The target is a bacterial DUF2200 domain-containing protein.

Target sequence: MNARLFAMRFADLYPAYVNKAEGKGRTRDEVDTIIAYATGVSSEDLHALVEDPESSTTVGEFFDQATLPANAHLITGSVCGVKVQEVDDPTMKKIRILDELIDELAKGKAMEKILR

Starting binder sequence: MIDEIADELLEALKELKRKGEDEATEIIKKLNLDEDITYLIYALLDSIENGNDEYVYKLLKKILELYIEEKMENQ

Structure prediction before any mutation:
């Protein structure tokens, strides 16, 4: 159970996605596009959430409301020793799907191949 | 004391990142930490070289908070 992770502010997790990508020469705009693809949250709503220092939206709330893309079943891989396709918890699975896509970005994959 | 532990842990995590992804993953698995703590360790490793210092220390302090809480619950 990942209740303590789910209780974190999403705005406190979001910079890790950007840092990972920028550390490999990719961009925040690419990260935001991938988040919008993976979760159905518009870039406008994403920015309002992560740029507000008073935002209280939790990781659990953000991902529970997320709508996975139609091709989510094609998103497979391992990040940090976890096989995304083997994750059972619905909320954690959405988190791990995004982790996989950001990892692909950091490893140099073209956006059109990431956005399946 | 907490700040000193945080600085020592941060330096250890930087060394871990230098070992490469495969070796770091194997070492972290051997710690047998709860999934939420492990997840945040990887988020910290992703941020440790180019994230701003305030954010890096915020994540590290959160990791330590969860670890201490876990150990107190297992007494």
């Amino acid at each position: 159970m990942n209740a303590r992770l789910f209780a974190m502010r999403f705005a406190d997790l979001y910079p890790a996605y950007v840092n990972k990508a920028e550390g490999k020469g990719r961009t925040r705009d690419e990260v935001d596009t991938i988040i919008a693809y993976a979760t159905g949250v518009s870039s406008e709503d994403l920015h309002a959430l992560v740029e507000d220092p008073e935002s209280s939206t939790t990781v659990g709330e953000f991902f529970d409301q997320a709508t996975l893309p139609a091709n989510a079943h094609l998103i497979t891989g391992s990040v940090c020793g976890v096989k995304v396709q083997e994750v059972d918890d619905p909320t954690m699975k959405k988190i791990r799907i995004l982790d996989e896509l950001i990892d692909e970005l950091a490893k140099g994959k073209a956006m059109e191949k990431i956005l399946r | 004391m907490i700040d000193e532990i945080a600085d020592e842990l941060l330096e250890a995590l930087k060394e871990l990142k230098r070992k490469g992804e495969d070796e770091a993953t194997e070492i972290i698995k051997k710690l047998n930490l709860d999934e939420d703590i492990t997840y945040l360790i990887y988020a910290l490793l992703d941020s440790i070289e180019n994230g701003n210092d305030e954010y890096v220390y915020k994540l590290l302090k959160k990791i330590l908070e969860l670890y201490i809480e876990e150990k107190m619950e297992n007494q």

All structures and binding effects here come from model predictions, and experiments might show something different.

The first mutant combines D36G and Y39Q, both in the binder's helix 3, and ranks worse than the starting design, which remains the reference. D36 forms a salt bridge with target R4 that glycine cannot make. Y39 lies against target L5, L13, M92, I95, R96 and D99, and hydrogen-bonds to D99. Glutamine keeps that bond and adds one to R96, but no longer reaches L13 or I95. Lost charge pairing and lost nonpolar contact could each contribute.

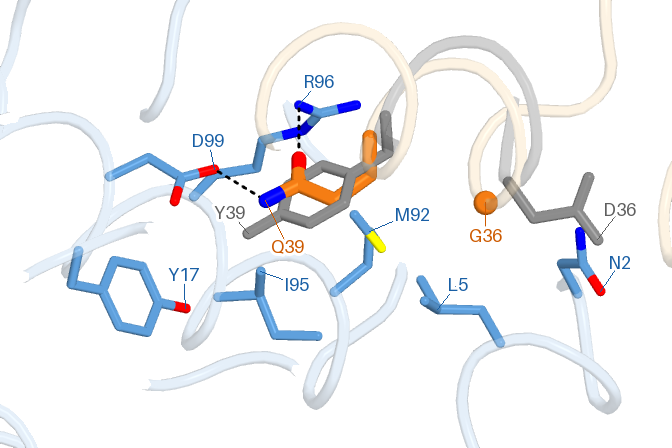
Y39Q and D36G near target N2, L5, M92, I95, R96 and D99, with old side chains in gray, new ones in orange and target residues in blue. Only one of the repeated predictions is pictured each time, with dashes for its possible hydrogen bonds; the description keeps to bonds found in a majority of the models.

Y55H with K62Q, in helix 4, is predicted to be harmful. Y55 hydrogen-bonds to the backbone of target D12 and A16, whereas the shorter histidine only touches P15. Glutamine at 62 gives up the lysine's contact with target M8. Both positions lose something, so neither can be singled out.

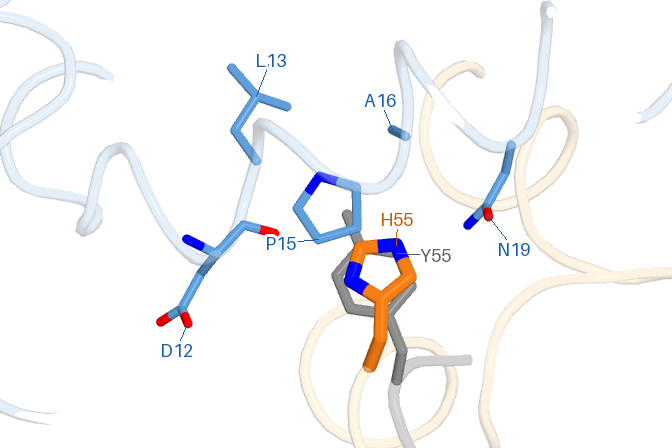
Y55H beside target D12, P15 and A16.

For L40V, in helix 3, the predicted effect is negative. Leucine nestles against the hydrophobic target residues L5 and M8, which valine only grazes. Being a carbon shorter, valine probably leaves this patch underfilled.

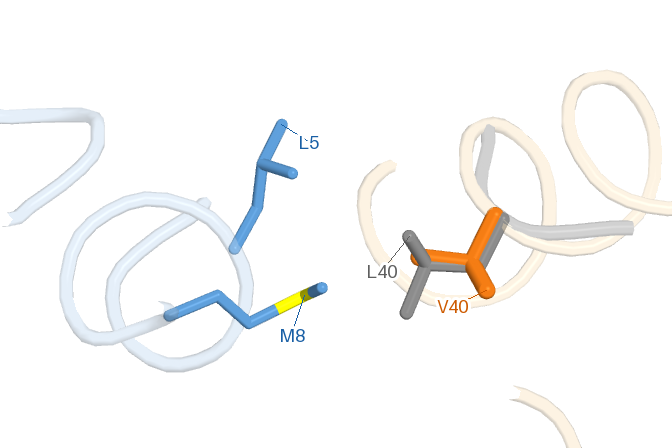
L40V with target L5 and M8.

Y42H, also in helix 3, ranks better and becomes the reference. Tyrosine and histidine both rest against target C80, so the contacts do not explain why the smaller ring is preferred.

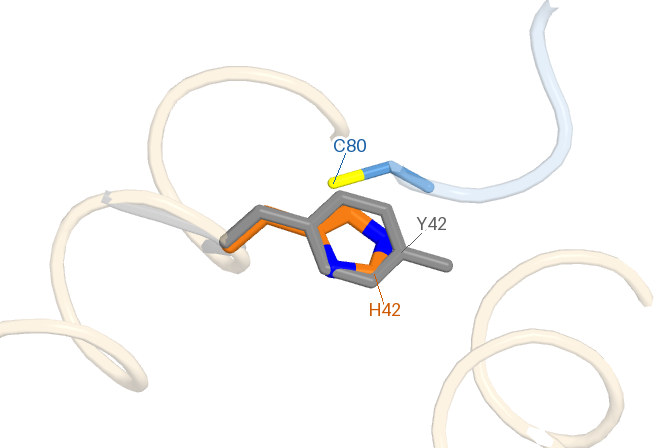
Y42H next to target C80.

Pairing D36F with Y55W brings a large predicted loss. Phenylalanine touches target R4, L5 and M8, but lacks the aspartate's salt bridge to R4. Tryptophan keeps the hydrogen bond to the target's D12 backbone while its ring shifts toward A16, and binder K58 loses its salt bridge with D12. The added aromatic surface seems a poor trade for these charge pairs, though the two mutations cannot be separated.

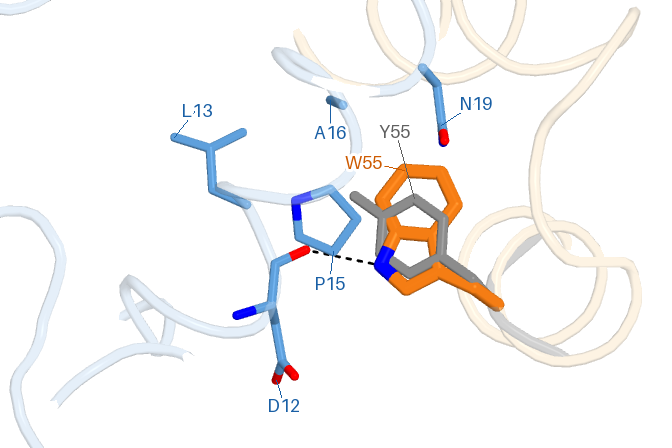
Y55W among target D12, P15 and A16.

D46N, in helix 3, is predicted to be harmless, and the reference stays. Asparagine still leans on target K20 but cannot form the aspartate's salt bridge with it. That bridge appears to be worth little, perhaps because water competes for both charges.

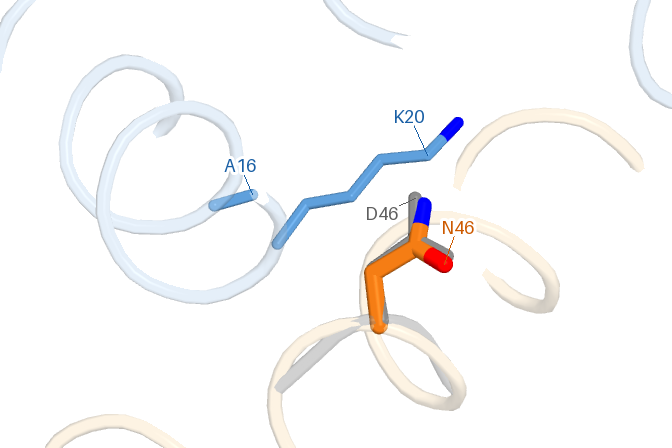
D46N near target A16 and K20.

The mutant carrying D36N and E70Y ranks worse. Asparagine stays close to target N2, R4 and L5 and hydrogen-bonds to the L5 backbone, but the salt bridge to R4 is gone. In helix 4, E70 only brushes R4, and tyrosine finds no lasting partner. Both mutations remove negative charge near this arginine, a plausible cause of the loss.

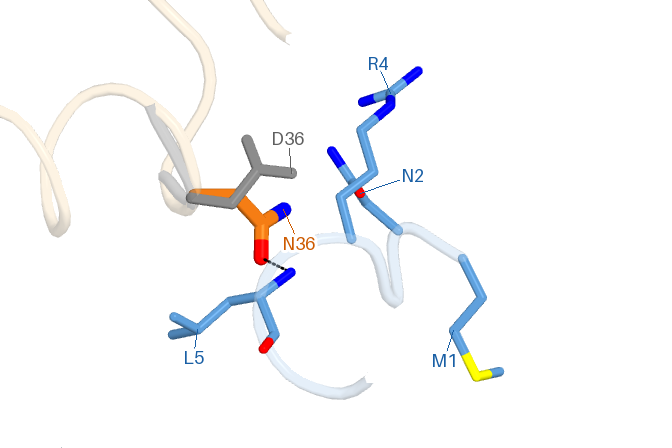
D36N with target N2, R4 and L5.

Two loop mutations, D34P and N52K, give a predicted gain, and both join Y42H in the reference. Proline gives up the salt bridge from D34 to target R4, but binder E70 now forms one, and binder E35 gains contact with target M92. Position 52 has no persistent target contact before or after. Proline may stiffen the loop leading into helix 3, although the credit could belong to either mutation.

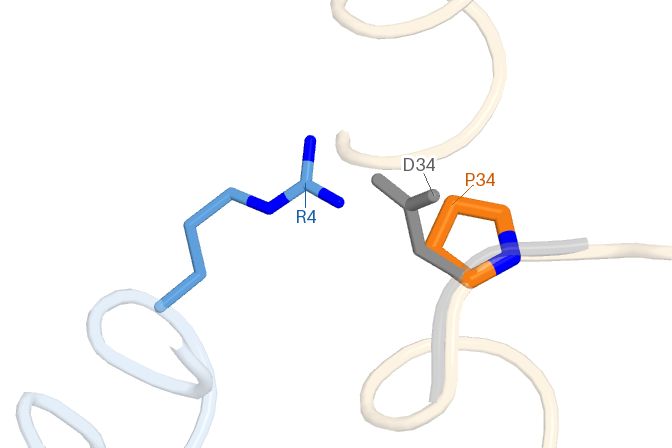
D34P beside target R4.

With L40F and S47N, both in helix 3, the predicted effect is strongly negative. Phenylalanine keeps the leucine's contacts with target L5 and M8 and extends to R4. Asparagine, like serine, hydrogen-bonds to target N19, but now lies against A16. Elsewhere, binder Y39 loses target L13, and binder E21 loses its salt bridge with target K107. One or both larger side chains may be shifting how the binder sits.

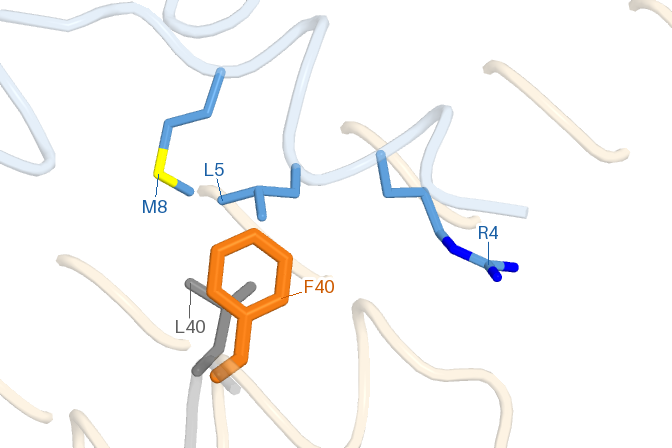
L40F against target R4, L5 and M8.

T25I with N50V ranks about level with the reference and is not kept. In helix 2, isoleucine touches target C80 just as threonine does. In the loop after helix 3, valine loses the asparagine's hydrogen bond to the backbone of target N19, but stays against that residue and reaches G23. Nonpolar side chains seem acceptable at both sites.

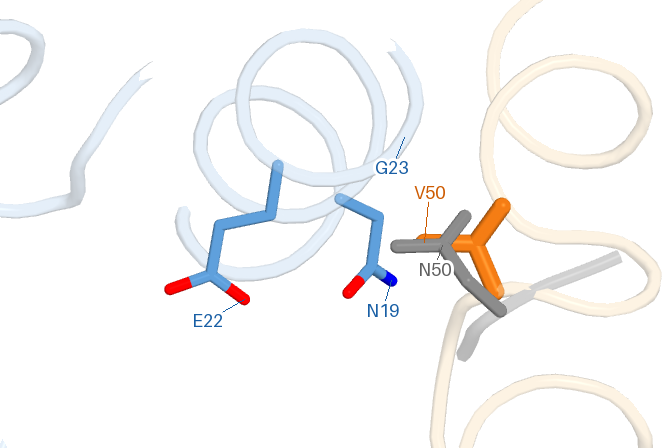
N50V near target N19, E22 and G23.

D36N together with Y39L ranks far worse. Position 36 again loses its salt bridge to target R4. Leucine at 39 retains target L5, M92 and R96, but not L13, I95 or the hydrogen bond to D99. Neither glutamine nor leucine covers what tyrosine does, which suggests that both ring and hydroxyl are useful, although each replacement comes with a mutation at 36.

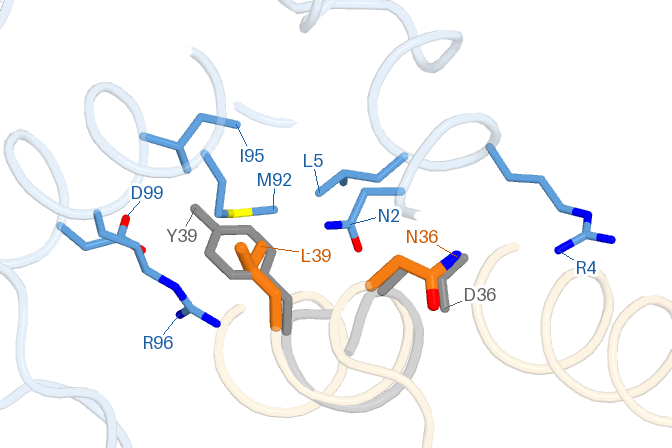
Y39L and D36N with target R4, L5, M92, I95, R96 and D99.

L40F alone is predicted to be very harmful, so it needs no help from S47N to cause a large loss. The ring again touches target R4 as well as L5 and M8, while in helix 2 binder E21 parts from target K107 and binder T25 from target C80. With valine apparently too small and phenylalanine too bulky, this site seems to demand a close fit.

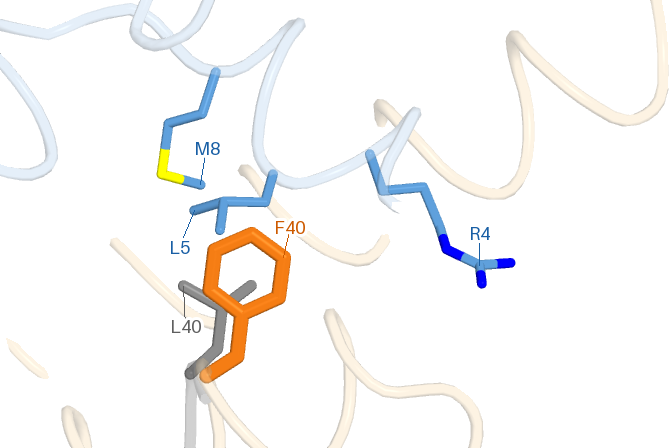
L40F beside target R4, L5 and M8.

On its own, N50V has a neutral predicted effect and leaves the reference in place. Valine once more trades the hydrogen bond to the target's N19 backbone for contact with G23. Either that bond matters little or the new contact makes up for it.

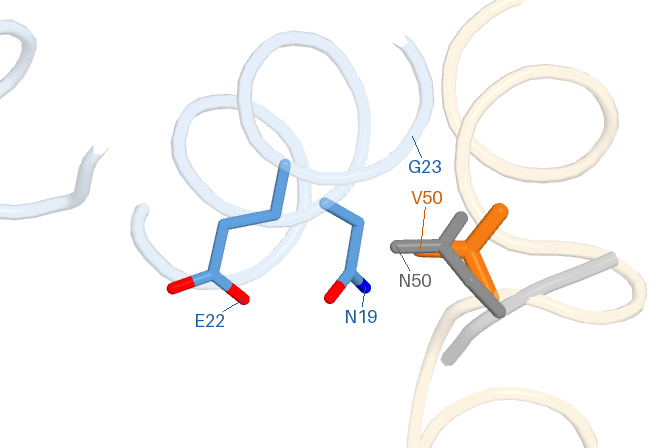
N50V alongside target N19, E22 and G23.

D36E is predicted to be harmless, and the reference keeps its aspartate. Glutamate preserves the salt bridge to target R4 and the backbone hydrogen bond to N2, and adds hydrogen bonds to the backbone of R4 and L5. Every mutant that removes the charge at 36 ranks worse, so charge probably matters more than length here, with the caution that all of those carry a second mutation.

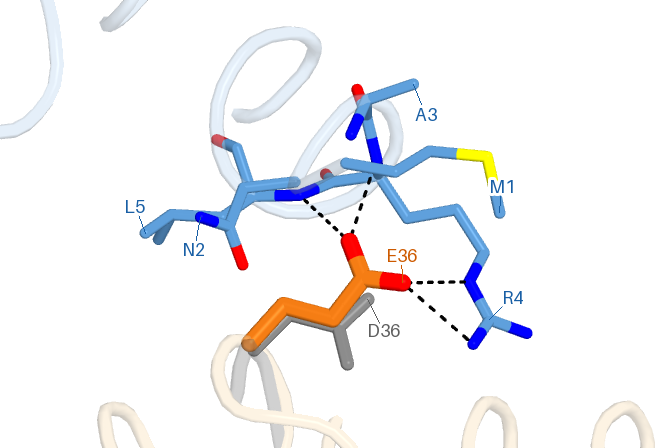
D36E with target N2, R4 and L5.

A large predicted loss follows from E21F and S47R. E21 pairs with target K107, though it also sits near the like-charged D103, and phenylalanine merely skims C80. Arginine at 47 abandons the serine's hydrogen bond to target N19 and lies against A16 and K20, where its positive charge may be repelled by the lysine. Either mutation could be responsible.

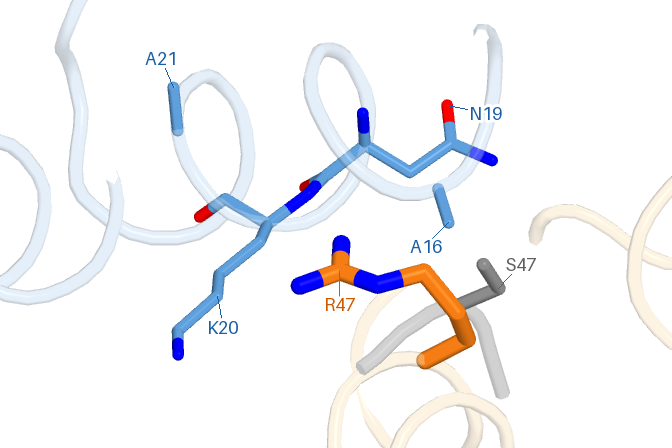
S47R near target A16, N19 and K20.

E69K, in helix 4, ranks worse. The glutamate has only marginal contact with target R4, and lysine makes no sustained contact at all, while binder E35 loses target M92. Charges act at a distance, so the likely cost is a positive side chain replacing a negative one near R4.

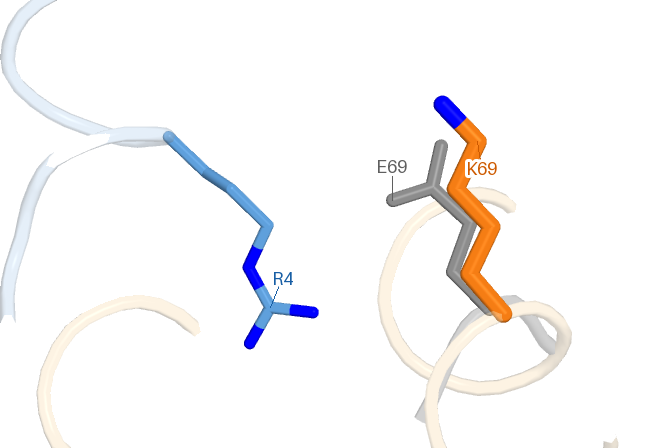
E69K near target R4.

The best design overall carries D34P, Y42H and N52K. It ranks better than the start, and its interface is predicted with confidence.

Final binder sequence: MIDEIADELLEALKELKRKGEDEATEIIKKLNLPEDITYLIHALLDSIENGKDEYVYKLLKKILELYIEEKMENQ

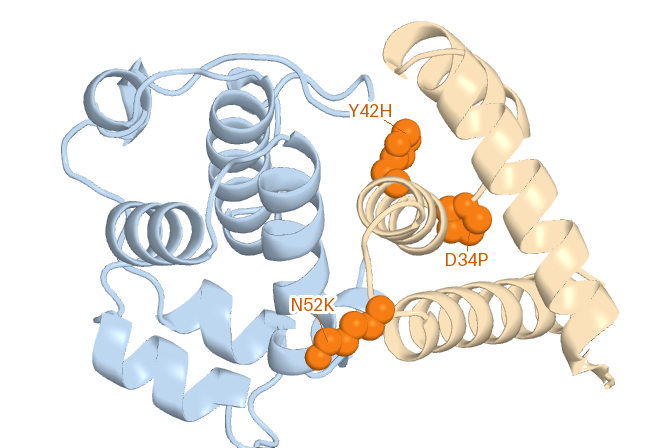
The whole final complex, with the target in pale blue, the binder in pale orange and the side chains that differ from the start as orange spheres.

The predictions favor a binder that centers helix 3 on the hydrophobic patch around target L5. The clearest preference is for leucine at binder position 40, against target L5 and M8, with both valine and phenylalanine to be avoided. Next to it, tyrosine at 39 spans the nonpolar surface and hydrogen-bonds to target D99, though its support comes only from double mutants.

Around target R4, the predictions favor negative charge: aspartate or glutamate at binder position 36, and glutamate rather than lysine at 69. Binder E70 also pairs with R4, and the acid at 34 can be spared, at least when proline there accompanies K52.

Histidine is preferred to tyrosine at binder position 42, beside target C80. On weaker evidence from paired mutations, it is safest to keep binder Y55 by target D12 and P15, K62 by target M8, E21 by target K107, and the small, polar S47 by target N19. Binder positions 25, 46 and 50 tolerate the substitutions tried. Across the interface, the predictions favor a matched size and charge over added bulk, which can make new contacts and still rank far worse.